Researcher: The target is the bacterial protein ACR, with this sequence: MKLINITNGAVLANMVQIADDFKTRLKGLIGRGGLKSDEALIIRPCKSVHTCFMRFPIDVIFLNEDLYILRIIENIQPYRFSPIVAGSRMVIEMPAGRLAATLTGVGHRIKLL

The starting binder is a nanobody, numbered sequentially along its chain: QVQLQESGGGLVQAGGSLRLSCAASGRTISNYYAGWFRQAPGKEREFVATITSNGGSTYYTDSVKGRFTISRDNAKNTVYLQMNSLKPDDTAVYYCAARISSAYTDDAGLQVVYWGQGTQVTVSS

Modeller: All structures and changes in binding here come from computational prediction, with nothing measured in the lab.

Researcher: The first trial changes the binder's Y59G, in CDR2. What happens?

Modeller: It is predicted to bind far more weakly than the starting design, which remains our template, the best design so far. The tyrosine rests against the target's helical A101, while glycine makes no lasting contact. Losing that cover over a small nonpolar residue probably explains the drop.

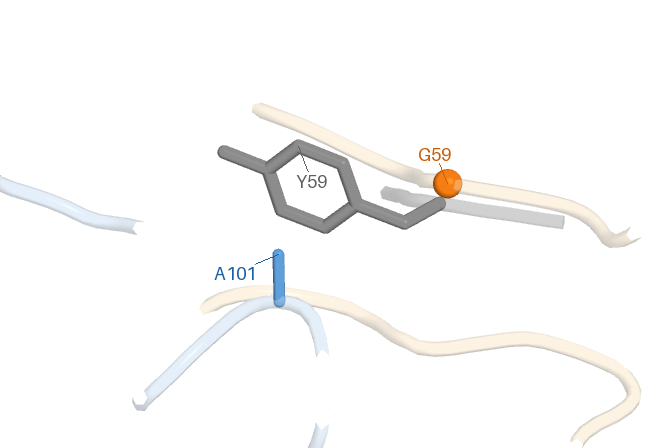
Y59G beside the target's A101, with the old side chain gray, the new one orange and target residues blue. These views use one predicted model apiece and draw its polar contacts as dashes; the text goes by what most predictions agree on, which may be fewer bonds.

Researcher: What about A97V with S102G, both in CDR3?

Modeller: The pair scores far below the template. The binder's A97 only grazes the target's L103, but its S102 hydrogen-bonds to the target's E74 through both backbone and side chain. Glycine removes the hydroxyl and valine adds bulk. Either could matter, and the model cannot place this variant reliably.

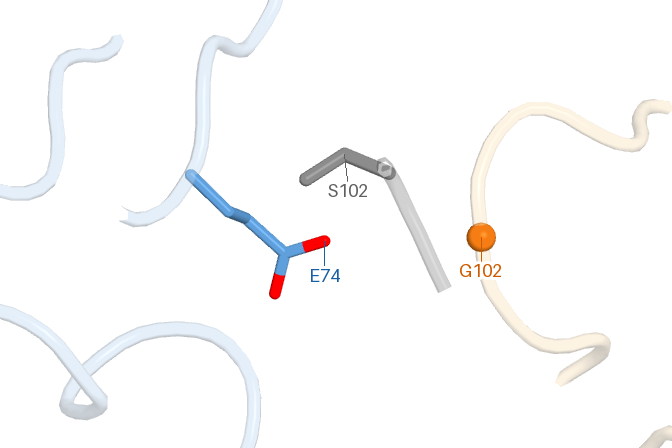
S102G near the target's E74.

Researcher: And R99K, which keeps the positive charge in CDR3?

Modeller: It underperforms badly in silico. The arginine forms a salt bridge with the target's E74 and a hydrogen bond to the backbone of its T104. With lysine, no dependable binding arrangement emerges. Arginine's broad guanidinium group may serve both partners better than a single amino group can.

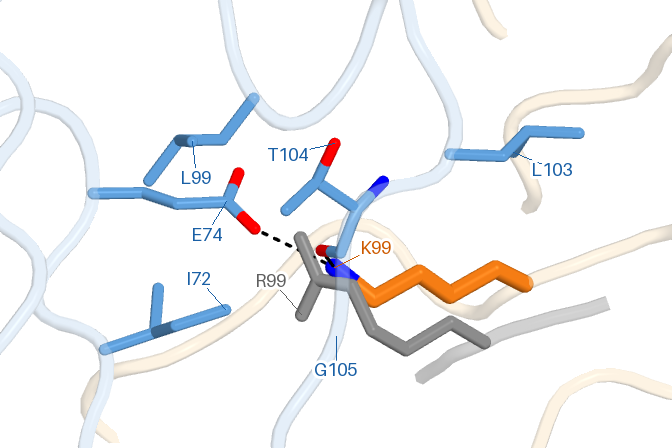
R99K among the target's I72, E74, L99 and T104.

Researcher: How does Y33H fare, in CDR1?

Modeller: It is predicted to bind more tightly and becomes the template. Histidine keeps tyrosine's packing against the target's A100 and adds a hydrogen bond to its E74. The binder's R99 also gains contacts with the target's L99 and T104, and the binder's S102 adds a bond to the E74 backbone. A smaller polar ring may let this cluster fit together better.

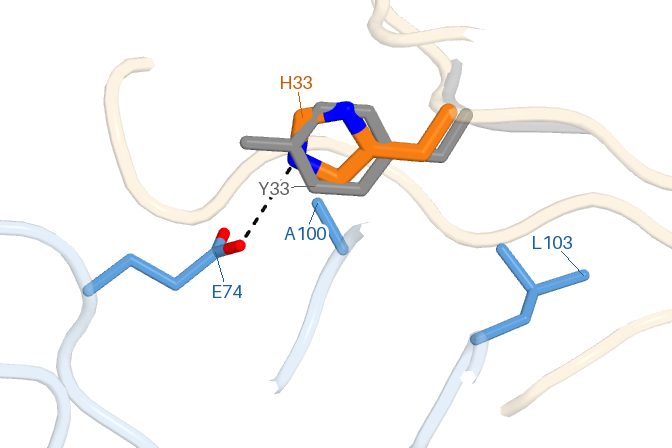
Y33H with the target's E74, A100 and L103.

Researcher: Next is T50R, in CDR2.

Modeller: That variant is much less likely to bind, by the model. Threonine nestles against the target's A101 and hydrogen-bonds to its backbone. A long, charged arginine may not fit so close to the helix, though the variant's placement is too uncertain to show that.

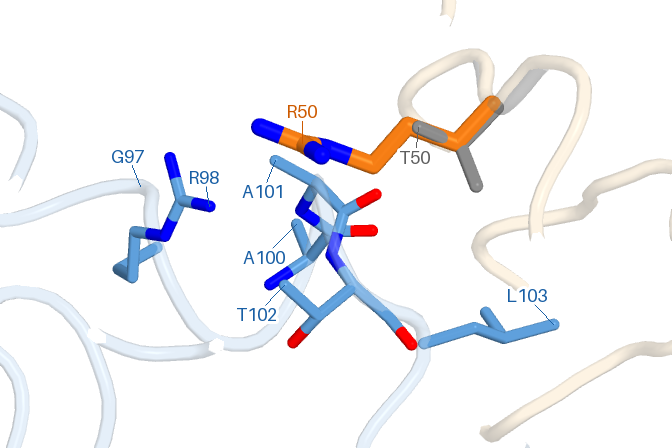
T50R laid onto the earlier design's pose, near the target's A100, A101 and L103.

Researcher: What does I100L do in CDR3?

Modeller: It scores about level with the template, so it is not kept. Neither isoleucine nor leucine holds a steady contact with the target, which fits an exchange of similar side chains making little difference.

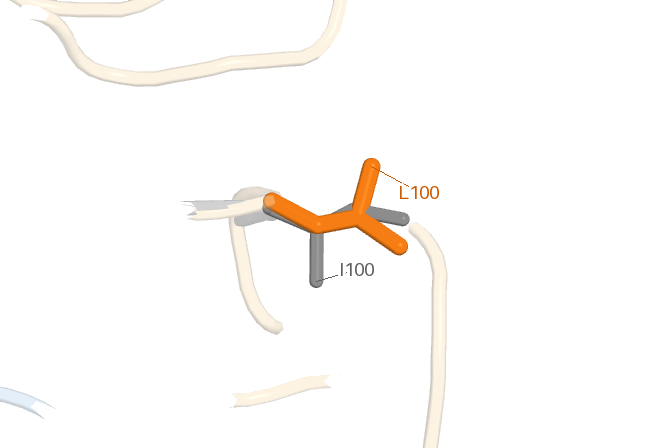
I100L, with no target residue close enough to be drawn.

Researcher: Suppose A34P in CDR1 comes with S102P in CDR3.

Modeller: Together they are predicted to diminish binding sharply. The binder's A34 merely brushes the target's L103, whereas its S102 makes several hydrogen bonds with the target's E74. Proline has neither a hydroxyl nor a backbone NH, and it restricts the chain at both sites. With no trustworthy complex, the two effects cannot be separated.

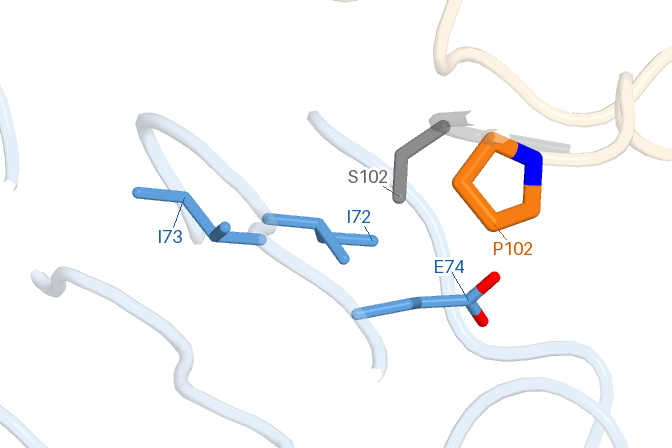
S102P beside the target's I72, I73 and E74.

Researcher: And V113L, late in CDR3?

Modeller: Predicted binding is essentially unchanged, and the template stays. Leucine lies against the target's L103 and H108 just as valine does, and the binder's T50 picks up a contact with that same L103. The site seems to accept a slightly larger aliphatic group without rewarding it.

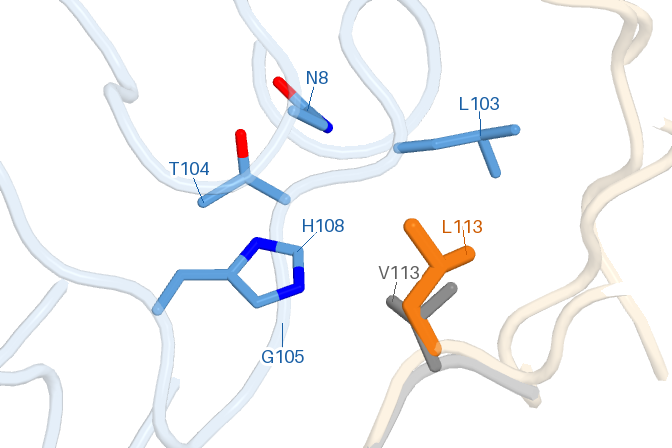
V113L with the target's L103 and H108.

Researcher: How about two aromatics in CDR3, S101Y and Q111W?

Modeller: They score below the template. Tyrosine packs against the target's E74, which serine hardly reaches. Tryptophan retains glutamine's contacts with the target's I72 and V106, including the backbone bond to V106, and also meets its R71. The binder's S102 gains packing on the target's I72, but the binder's D106 loses its backbone hydrogen bond to R71. The added bulk may displace the loop, though neither change is tested alone.

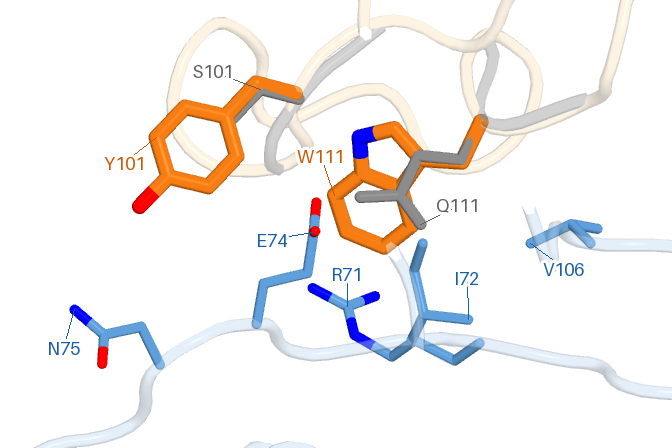
Q111W and S101Y near the target's R71, I72, E74 and V106.

Researcher: What follows from T50Y in CDR2 with D106G in CDR3?

Modeller: The variant is predicted to bind much more weakly, and its position on the target is unresolved. Tyrosine replaces the compact threonine that bonds to the target's A101, so crowding is plausible, as with arginine. The binder's D106 bonds to the target's R71 through its backbone. Glycine could still do that, but might loosen the loop.

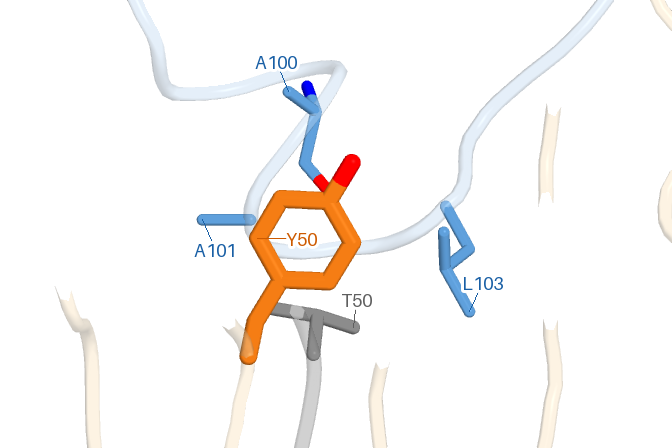
T50Y near the target's A100, A101 and L103.

Researcher: Now A34T in CDR1, together with R99K?

Modeller: This pair underperforms in silico. Threonine, like alanine, scarcely meets the target's L103. Lysine keeps the salt bridge to the target's E74 and the packing on its T104, but lacks arginine's bonds to the backbone of the target's L99 and T104. Both it and the binder's Q111 lose contact with the target's I72. The drop is smaller than for R99K on the starting design, but again suggests that charge alone is insufficient.

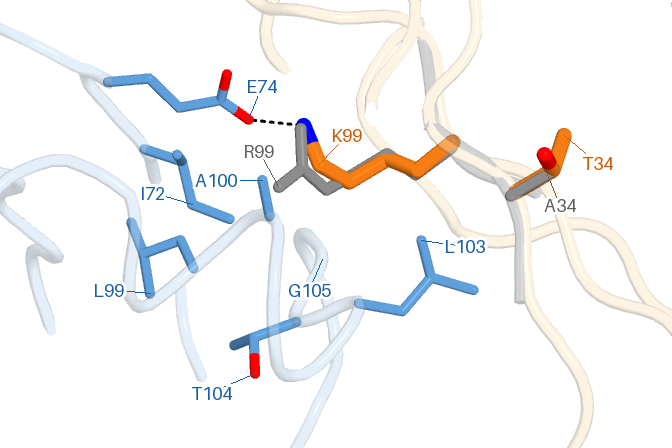
R99K and A34T among the target's E74, L99, L103 and T104.

Researcher: What if I100L is paired with A103S, also in CDR3?

Modeller: The combination outperforms the template in silico, and both changes carry forward. Neither original residue has a steady contact, and each replacement only skims the target's E74. The binder's A108 gains packing on the target's V106, while the binder's S102 loses hydrogen bonds to E74. Since I100L alone makes no difference, the serine or the pairing is probably responsible, but the contacts offer no clear reason.

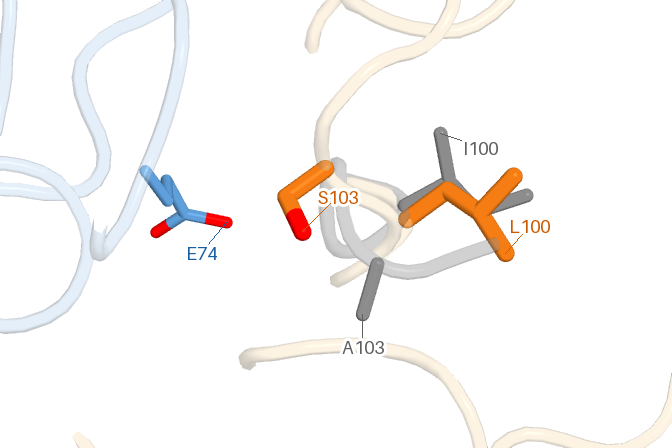
A103S and I100L near the target's E74.

Researcher: Then A97S with R99T?

Modeller: These leave the binder far less likely to bind, by the model, and without a credible placement. Its A97 has only a glancing contact with the target's L103. Its R99 engages the target's I72, E74 and T104, and a short, neutral threonine cannot supply that salt bridge. Losing arginine is the likelier cause, although the serine may contribute.

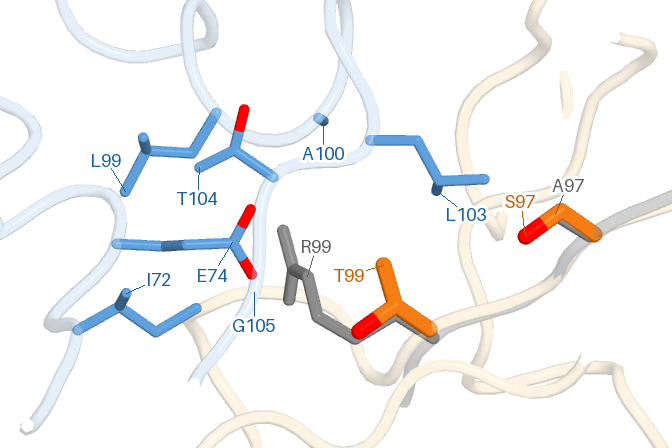
R99T and A97S laid onto the earlier design's pose, near the target's I72, E74, L103 and T104.

Researcher: And R99A by itself?

Modeller: It scores far below the template. A methyl group can neither pair with the target's E74 nor hydrogen-bond to its T104, and the model finds no convincing complex. As a single change, this shows how heavily the prediction depends on the arginine side chain.

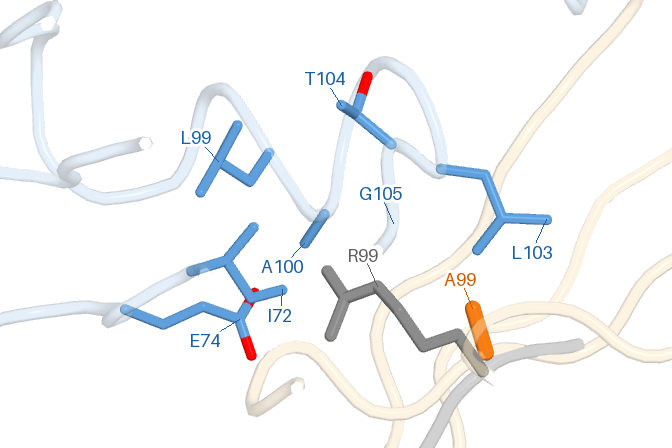
R99A laid onto the earlier design's pose, near the target's I72, E74 and T104.

Researcher: What about R99Y with T105N, both in CDR3?

Modeller: A steep loss of binding is predicted. Tyrosine offers size and a hydroxyl, but no positive charge for the target's E74. The binder's T105 only fringes the target's R71, and the variant is placed too doubtfully to say what asparagine does. The result fits the other arginine replacements.

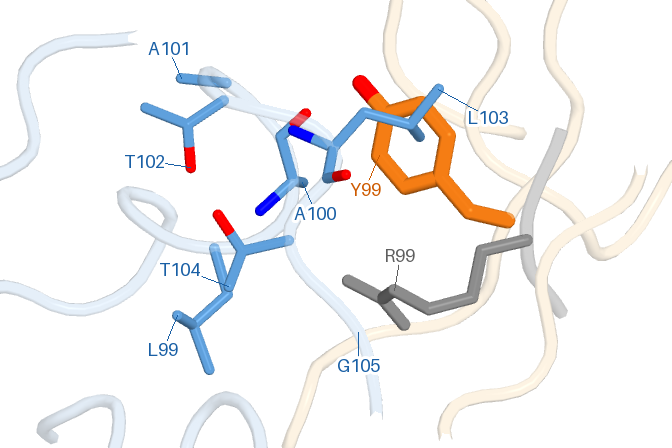
R99Y laid onto the earlier design's pose, near the target's L99, L103 and T104.

Researcher: How does A98M compare, at the base of CDR3?

Modeller: It performs about the same in silico and is not adopted. Methionine makes no more than alanine's faint contact with the target's L103, and the binder's V113 stops packing on that leucine. The extra length appears tolerated but unused.

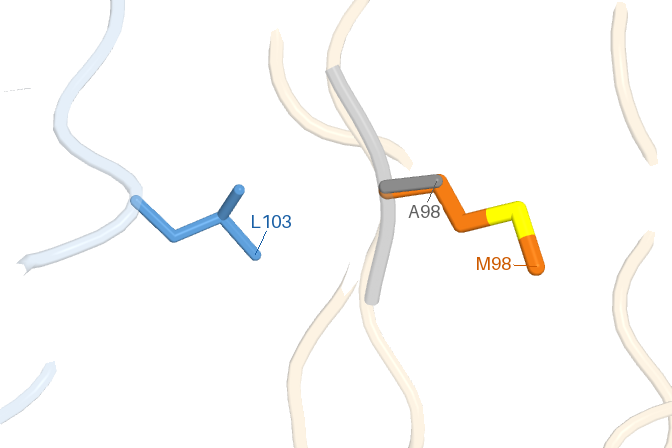
A98M beside the target's L103.

Researcher: Take A97L and S102R together.

Modeller: That design underperforms by a wide margin in silico. In this template, the binder's A97 and S102 make only marginal contact with the target's L103 and E74, respectively. Arginine could in principle pair with the glutamate, but no reliable complex forms. Either larger side chain might disturb CDR3, and lost contacts alone explain little.

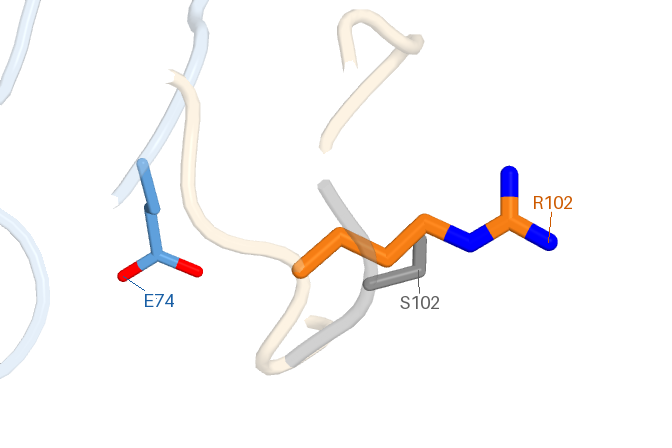
S102R laid onto the earlier design's pose, near the target's E74.

Researcher: And the CDR1 neighbours A34D and G35A?

Modeller: They are predicted to diminish binding greatly. Aspartate stays at the edge of the target's L103, as the original alanine does, while the new A35 packs against it more fully than glycine. The binder's R99 also reaches that leucine, and its S102 regains bonds to the target's E74, although its A108 leaves the target's V106. These mostly added contacts don't explain the drop. A poorly accommodated charge within the nanobody is one possibility.

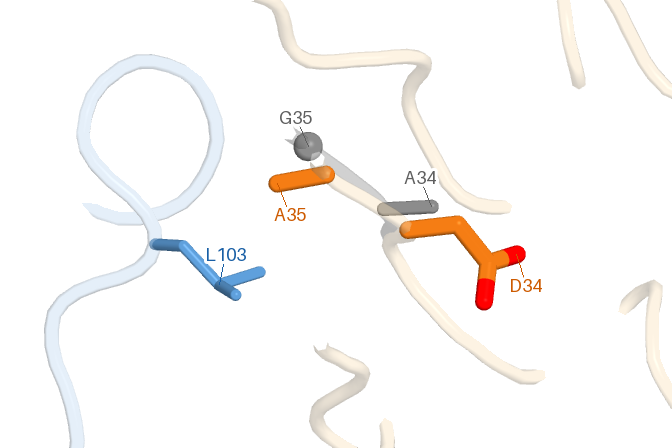
G35A and A34D beside the target's L103.

Researcher: What happens with T52L in CDR2 and A108P in CDR3?

Modeller: The pair is predicted to boost binding and becomes the template. Leucine packs against the target's A100, which threonine hardly touches. Proline rests on the target's R71, whereas alanine lies against its V106. The binder's S102 recovers a hydrogen bond to the target's E74, while the binder's H33 loses its own and Q111 gives up side-chain packing on V106. Better nonpolar cover of the helix or a stiffer CDR3 could help, but neither change can be credited separately.

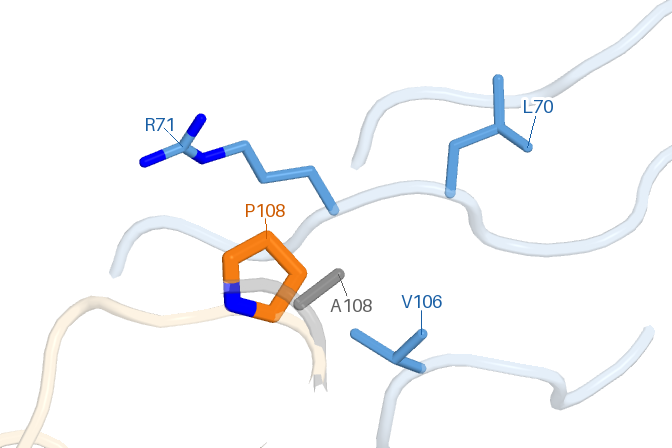
A108P near the target's L70, R71 and V106.

Researcher: Which design is best overall?

Modeller: The one carrying Y33H, T52L, I100L, A103S and A108P. It scores far above the start, and its predicted interface is confident.

Its sequence is: QVQLQESGGGLVQAGGSLRLSCAASGRTISNYHAGWFRQAPGKEREFVATILSNGGSTYYTDSVKGRFTISRDNAKNTVYLQMNSLKPDDTAVYYCAARLSSSYTDDPGLQVVYWGQGTQVTVSS

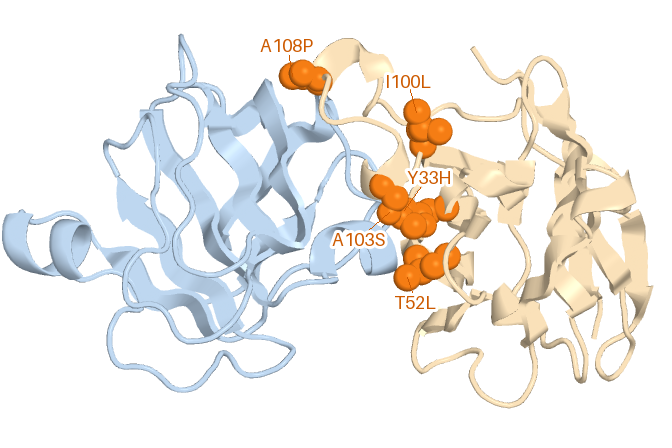
The whole final complex, with the target pale blue, the binder pale orange and side chains that differ from the start as orange spheres.

Researcher: So what does this target want from a binder?

Modeller: The predictions favor arginine at binder position 99, pairing with the target's E74 and bonding to its T104 backbone. Against the target's helix at A100 and A101, they favor the binder's H33, a compact T50 and an aromatic Y59. Leucine at binder position 52 and proline at 108 help as a pair, as do leucine at 100 and serine at 103.

The best model also keeps a small polar S102 beside the target's E74, and backbone bonds from the binder's D106 and Q111 to the target's R71 and V106. An aliphatic residue at binder position 113 covers the target's L103 and H108, and the framework's F37, F47 and W115 pack around the target's N8, A10 and L103.

The predictions argue against replacing the binder's R99, even with lysine, stripping the side chain from Y59, or putting bulk at position 50. Changes at binder positions 34, 97 and 102 also fare poorly, though they appear only in pairs. Extra contacts alone are no guarantee of better predicted binding.